Designing a minibinder against a PemK/MazF family toxin

The target is a bacterial PemK/MazF family toxin from a type II toxin-antitoxin system: MSDIPVRRGQIWYADLPDEEIGSVQSGRRPVLVTQSDRLNRNSTTVVVAIITSRLKRIDDPAHVVLPIMKGLPMQSMVEAEQRKTISKSQLLDYRCTLDNKTMARVTRALRRCEMDSDGPNYRIRRKRGNKAQVPIRRRSSK

The starting binder has 80 residues: MSLSDEDLEHLYEGSAKIIRAFAVSNNKETLKQLARQYMEYAKDPNLSPKFRAHALRIYELVLEVLKEVEEEEKEKEKKQ

The two are predicted to dock like this:
């Protein structure tokens, strides 16, 4: 049925179960494919993030406001913290693909969902020499 | 994380392109829905001032293209 290969960055309408989420009247919801393309090629399942038309807490680091797109003509937001593993057979209709800049924002939101911690530093270290590094600070020897 | 000025400009540019495409295709119902949605965002005190300004900017563009679509329809009716 679907002639379009599933790829990271695509938005699809998906058939999601109406469990505790409380989705009224609709099993079809827009979702964003966040899974790597290696896994997309090699798995019968796919990881997706929920897309909503409600703009709650748009400043949350896990939320990404989207531009209007032809396949998604309503103001929408990705909730990167709302991820699900679903079967590829639940992907019904391809709608559109995010541009690189918008998908980069999603990637940063996904990192914030998984990598920020208040305790020990579990983060992947950045390469030294990044031009965005701050200048040498003066003082303090605490 | 708040949207930077660059992020908001990118959102506007992408959205404006699609809004103009809806006008070219005479998709008035979608344009009217967008106008209602962005009017509500522009007035929503739970959204940041920057995003409310962005929403107003989108709203004004949608109204402009709707007016153009309606004027073109009136011109065609006069030529019948």
């Amino acid at each position: 049925m679907s002639d379009i290969p599933v790829r990271r960055g695509q938005i699809w309408y998906a058939d999601l179960p109406d469990e505790e989420i409380g989705s009224v009247q609709s099993g079809r919801r827009p979702v964003l494919v966040t899974q790597s393309d290696r896994l997309n090629r090699n798995s019968t399942t796919v990881v997706v993030a929920i897309i909503t038309s409600r703009l709650k807490r748009i400043d949350d680091p896990a939320h990404v406001v989207l531009p209007i797109m032809k396949g998604l003509p309503m103001q929408s937001m990705v909730e990167a913290e709302q991820r699900k593993t679903i079967s590829k057979s639940q992907l019904l209709d391809y709608r559109c693909t995010l541009d690189n800049k918008t998908m980069a924002r999603v990637t940063r939101a996904l990192r914030r969902c998984e990598m920020d911690s208040d305790g020990p530093n579990y983060r992947i270290r950045r390469k030294r020499g990044n031009k965005a590094q701050v200048p040498i600070r003066r003082r303090s020897s605490k | 994380m708040s949207l930077s000025d660059e992020d908001l400009e990118h959102l506007y540019e992408g959205s404006a392109k699609i809004i103009r495409a809806f006008a070219v295709s005479n998709n008035k119902e979608t344009l009217k829905q967008l106008a209602r949605q962005y009017m509500e965002y522009a007035k929503d005190p739970n959204l940041s001032p920057k995003f409310r300004a962005h929403a107003l900017r989108i709203y004004e563009l949608v109204l402009e293209v709707l007016k153009e679509v309606e004027e073109e329809e009136k011109e065609k009716e006069k030529k019948q």

The site consists mostly of loops. The binder's first helix lies along target Val65 to Lys70 and also reaches Pro73, Asp99 and Lys101. Its second and third helices meet target residues including Leu55, Ile58 and Gln75.

All structures and outcomes here are computed, and none has been confirmed by experiment. Each design makes one or more swaps in the best binder so far, called the reference, and only an improvement is carried forward.

We begin with S15F. Binder Ser15 rests against target Ile68 and hydrogen-bonds to its backbone. As a result of the swap, predicted affinity drops. Phe15 still touches Ile68 but cannot make the bond, and binder Ile19, Leu34 and Tyr38 lose contact with that residue. The ring probably crowds its neighbours away.

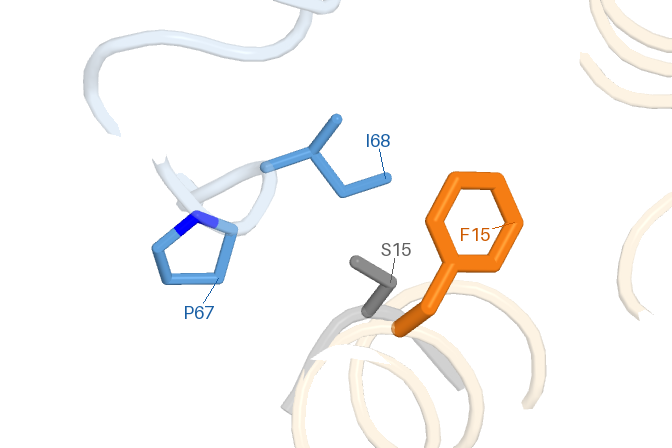
S15F beside target Pro67 and Ile68, with the old side chain gray, the new one orange and target residues blue. These views use one predicted model apiece and draw its polar contacts as dashes; the text follows the consensus of the predictions, so the two can differ.

G14M replaces a glycine that only grazes target Ile68. Incorporating it is predicted to boost affinity, so this design becomes the reference. Met14 reaches target Pro67 and Asp99, apparently filling space that glycine leaves empty.

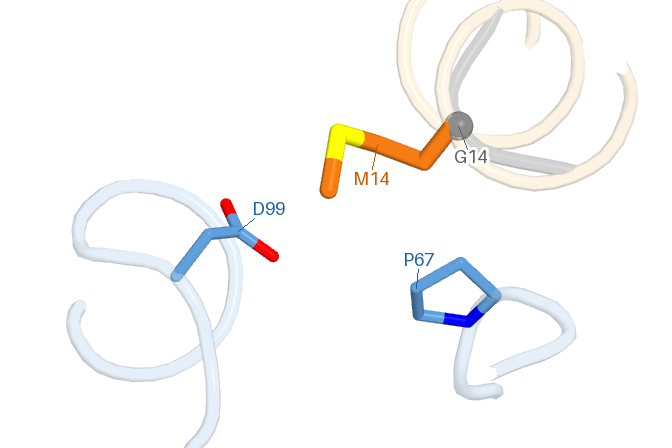
G14M with target Pro67 and Asp99.

H10D replaces a histidine that hydrogen-bonds to target Asp99 and leans on Lys101. When binding is modelled, the result is a loss relative to the reference. Asp10 forms a salt bridge with Lys101 but gives up the hydrogen bond, and an acid near Asp99 may also be repelled.

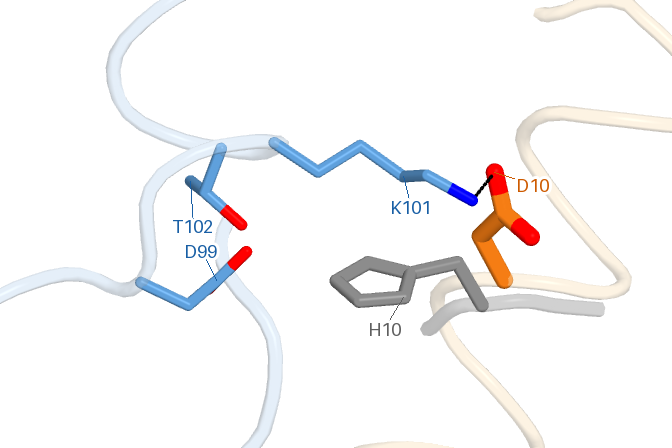
H10D with target Asp99, Lys101 and Thr102.

Binder Leu11 sits against target Val65, Leu66 and Pro67. With L11E, the binder is expected to hold the target far more loosely. No reliable bound arrangement emerges, plausibly because burying a charge on this nonpolar patch is costly.

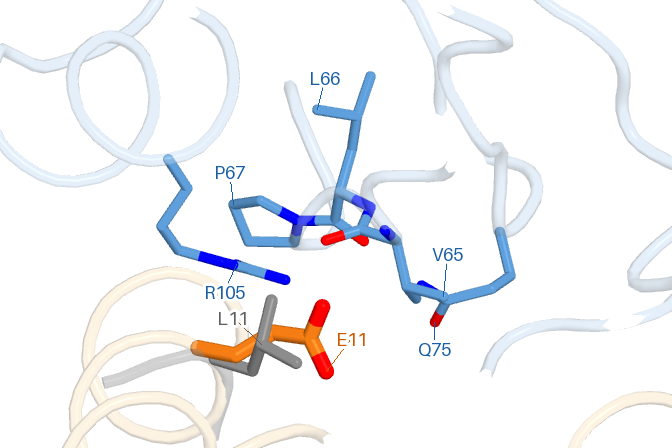
L11E with target Val65, Leu66, Pro67, Gln75 and Arg105.

K79N changes a lysine near the binder's end that has no stable target contact. From what the model says, it likely enhances binding, and it is kept. Asn79 has no stable contact either. Binder Thr30 regains a starting contact with target Pro73, but the contacts do not clearly explain the gain.

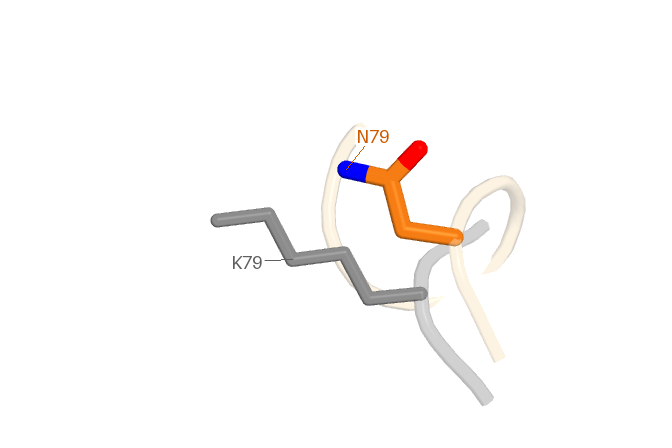
K79N, with no target residue near enough to draw.

The next design combines F22G, Q33I, Q37E and F51A. Binder Phe22 touches target Lys70 and Pro73, both glutamines touch target Met74, and binder Phe51 covers target Leu55, Ile58 and Val65. As a result of these swaps, much predicted affinity is lost. The binder cannot be placed with confidence. Removing the aromatic rings is a plausible cause, though no swap is isolated.

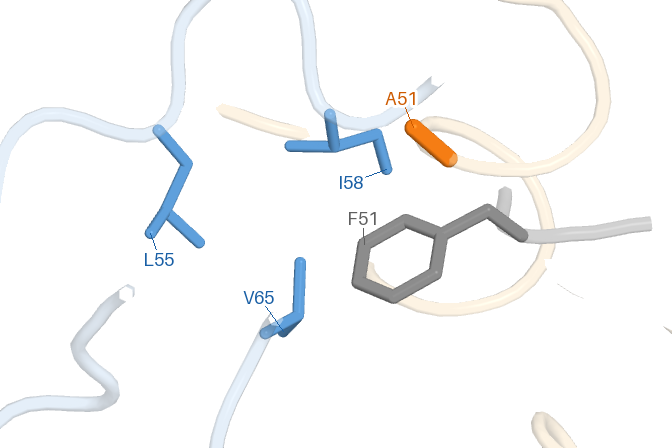
F51A with target Leu55, Ile58 and Val65.

S2G alters a loop serine with no lasting target contact. Incorporating it is predicted to reduce affinity. Gly2 brushes target Asp59, binder Met1 loses its backbone hydrogen bond there, and binder Phe22 and Thr30 leave target Pro73. Glycine may make the start of the chain too flexible.

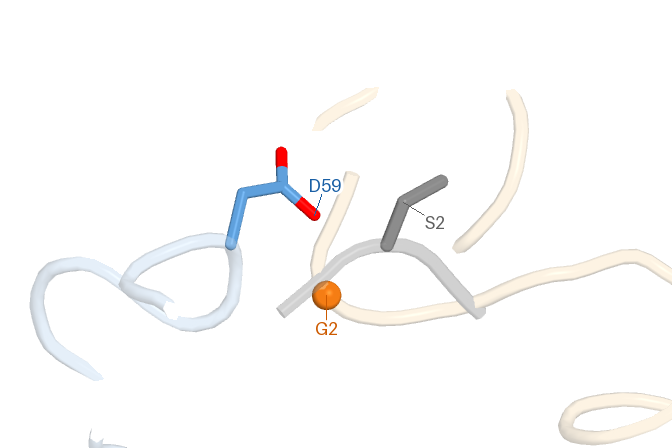
S2G with target Asp59.

Y38F removes the hydroxyl from a tyrosine lying against target Ile68. Modelled binding shows parity with the reference, which stays. Phe38 touches target Ile68 and Gln75, suggesting that the hydroxyl is dispensable.

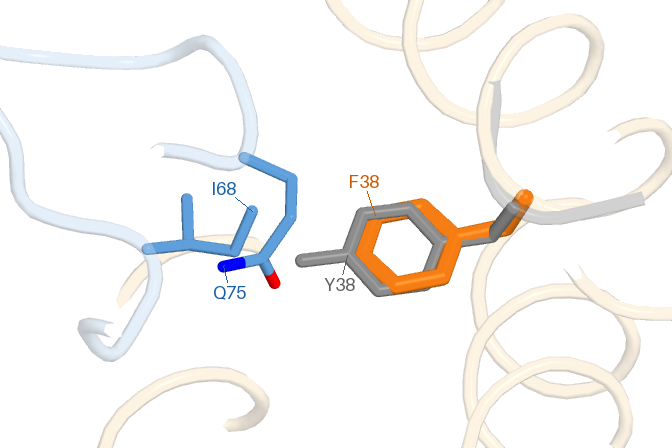
Y38F with target Ile68 and Gln75.

Now consider S15N, I18T, Q37K and Y41F. Binder Ser15 bonds to the target's Ile68 backbone, Ile18 lies along target Ile68 to Lys70, Gln37 touches target Met74, and Tyr41 touches target Leu55. This binder is expected to hold the target more tightly, and all four swaps are kept. Asn15 and Thr18 both hydrogen-bond to the Ile68 backbone, Lys37 has no stable contact, and Phe41 meets target Leu55 and Gln75. Small polar side chains suit exposed loop backbone, which may explain the gain, but the credit belongs to the group.

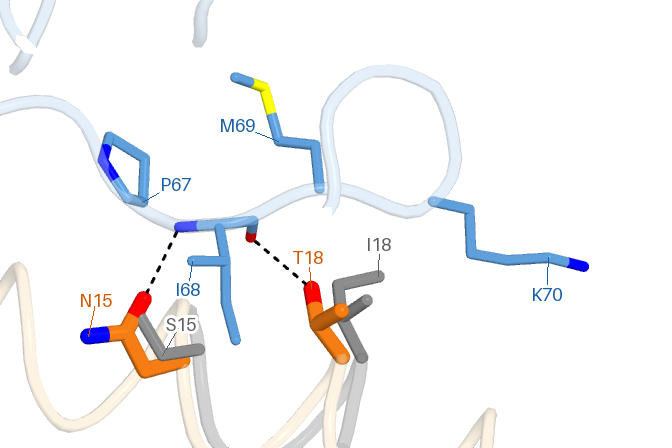
I18T and S15N with target Pro67, Ile68, Met69 and Lys70.

M1Y replaces a methionine that touches target Pro61 and bonds backbone to backbone with Asp59 and Asp60. From what the model says, it likely has no effect on binding. Tyr1 only skims Asp59 and Pro61, so these terminal contacts seem to contribute little.

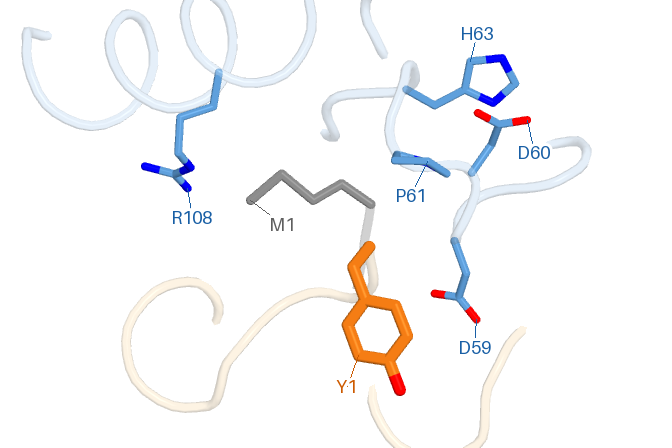
M1Y with target Asp59, Asp60, Pro61, His63 and Arg108.

Binder Phe41, in the second helix, rests on target Leu55 and Gln75. As a result of F41P, predicted affinity falls. Pro41 hardly reaches Gln75, and binder Tyr38 and Phe51 lose their contacts with it. Proline offers less surface and may distort the helix.

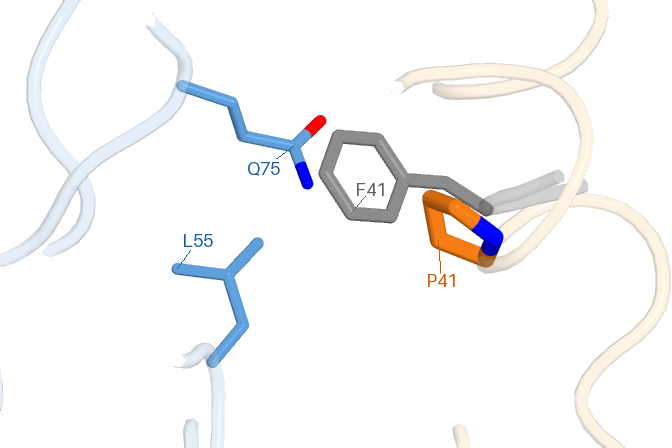
F41P with target Leu55 and Gln75.

F41L exchanges the same ring for a branched side chain. Incorporating it is predicted to leave affinity about the same, so Phe41 stays. Leu41 still meets target Leu55 and Gln75, suggesting that nonpolar bulk suffices without a ring.

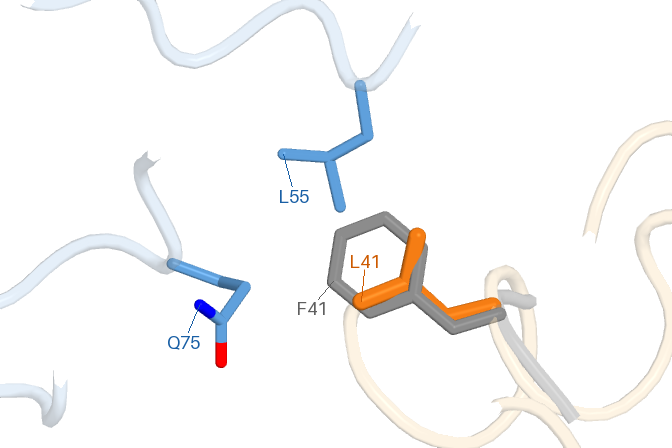
F41L with target Leu55 and Gln75.

M14G, N15S, F41Y and N79K restore four starting residues. Binder Met14 touches target Pro67 and Asp99, Asn15 bonds to target Ile68, Phe41 meets target Leu55 and Gln75, and Asn79 has no stable partner. Modelled binding shows a loss relative to the reference. Ser15 and Tyr41 preserve their positions' contacts, while Gly14 scarcely reaches the target. Undoing the earlier gains at positions 14 and 79 probably contributes.

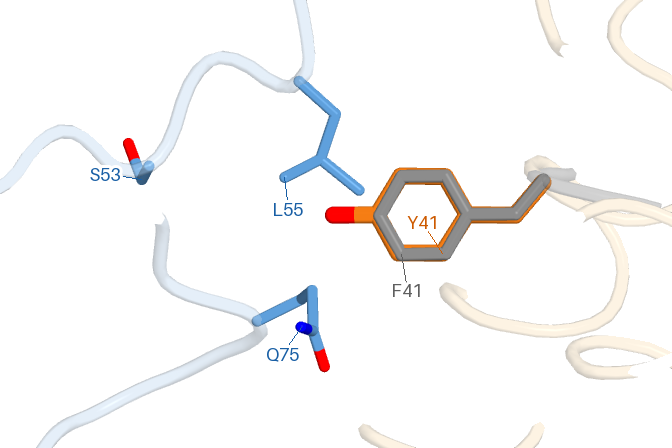
F41Y with target Ser53, Leu55 and Gln75.

Another design joins M1Q, D5L, H10E and Y38F. Binder Met1 contacts target Asp59 to Pro61, Asp5 has no stable partner, His10 bonds to target Asp99, and Tyr38 now bonds to target Gln75. This binder is expected to hold the target far more loosely. Gln1 only grazes Asp59, Leu5 finds no partner, and Phe38 touches target Ile68 and Gln75. Glu10 trades the Asp99 bond for a salt bridge with target Lys101, while binder Leu11 leaves target Val65 and Leu66. The acid at position 10 is again suspect, though its share is unknown.

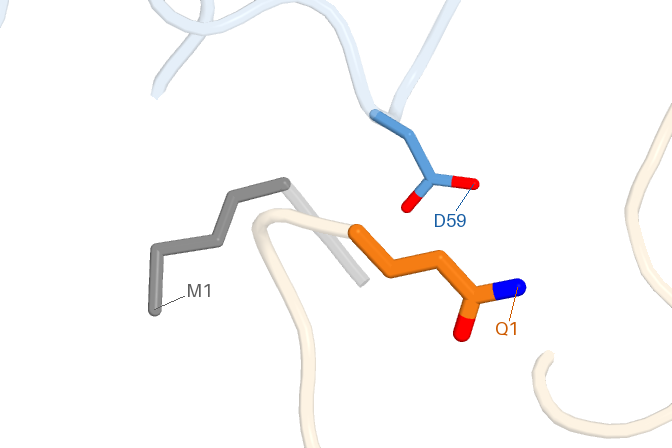
M1Q with target Asp59, the old binder laid onto the new pose.

Next come A21P, Y38F, L47G and S48A. Binder Ala21 brushes target Lys70, Tyr38 bonds to target Gln75, Leu47 rests on target Ile58, and Ser48 skims target Ile58 and Asp59. From what the model says, the combination likely diminishes binding greatly. There is no dependable complex to inspect. A proline within the first helix and a glycine replacing the loop's leucine could both contribute.

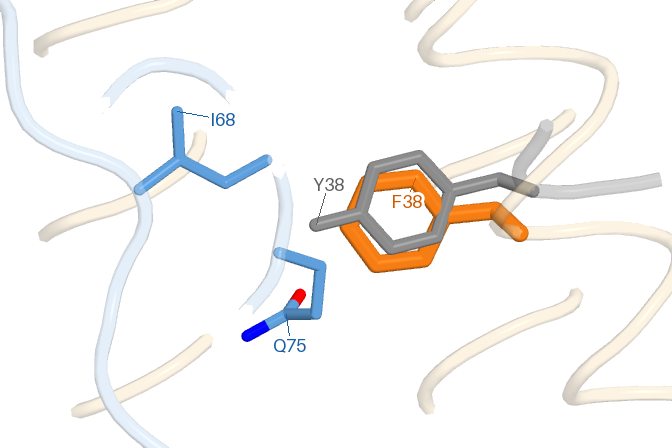
Y38F with target Ile68 and Gln75.

M1N, S2G, H10D and M14E also come together. Binder Met1 bonds to target Asp59 and Asp60, Ser2 grazes target Asp59, and the binder's His10 and Met14 both contact target Asp99. As a result of these swaps, predicted affinity declines. Asn1 and Gly2 make only glancing contacts, Asp10 pairs with target Lys101, and Glu14 brings a like charge close to Asp99. Repulsion may add to the effects of S2G and H10D, each unfavorable earlier.

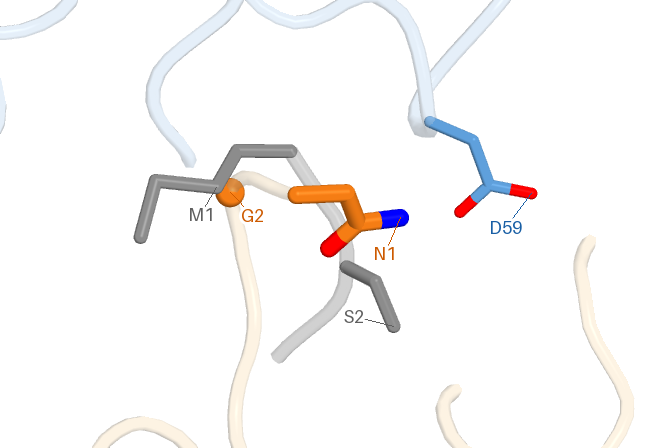
M1N and S2G with target Asp59, the old binder laid onto the new pose.

Y38S shortens the side chain that touches and hydrogen-bonds to target Gln75. Incorporating it is predicted to leave affinity essentially unaltered. Ser38 has no stable target contact, so the ring appears as dispensable as its hydroxyl.

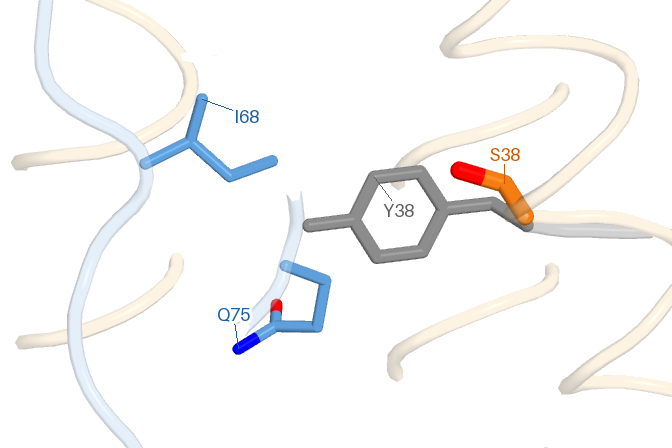
Y38S with target Ile68 and Gln75.

The best design overall carries G14M, S15N, I18T, Q37K, Y41F and K79N. Its interface is modelled with confidence, and it is predicted to bind far better than the start. Its sequence is: MSLSDEDLEHLYEMNAKTIRAFAVSNNKETLKQLARKYMEFAKDPNLSPKFRAHALRIYELVLEVLKEVEEEEKEKEKNQ

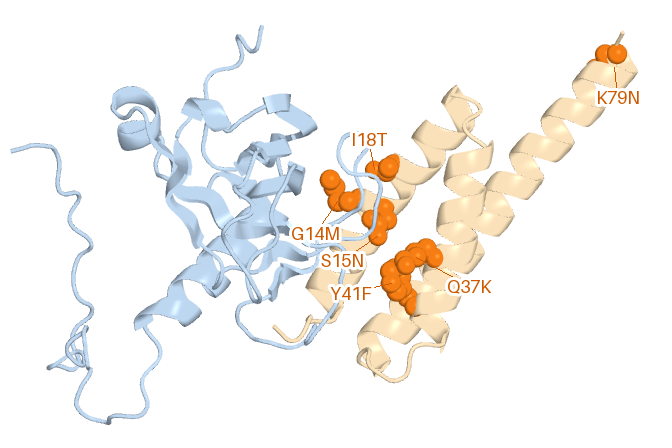
The final complex, with the target pale blue, the binder pale orange and side chains that differ from the start as orange spheres.

The predictions favor a first helix fitted closely to target Val65 through Met69. On the binder, that means nonpolar Leu11, a side chain with methionine's reach at 14, and histidine rather than an acid at 10. Small polar residues at 15 and 18 can bond to the target's Ile68 backbone, although Asn15 and Thr18 are supported only as part of a group. Position 41 suits phenylalanine or leucine against target Leu55 and Gln75. Binder Phe22, Leu47 and Phe51 seem worth keeping, judging from combined swaps, and Asn79 is favored for unclear reasons. Positions 1 and 38 tolerate the single swaps tried. The predictions argue against acids facing target Asp99 or the nonpolar patch at Val65, and against a bulky ring at binder position 15, glycine at 2 and proline at 41.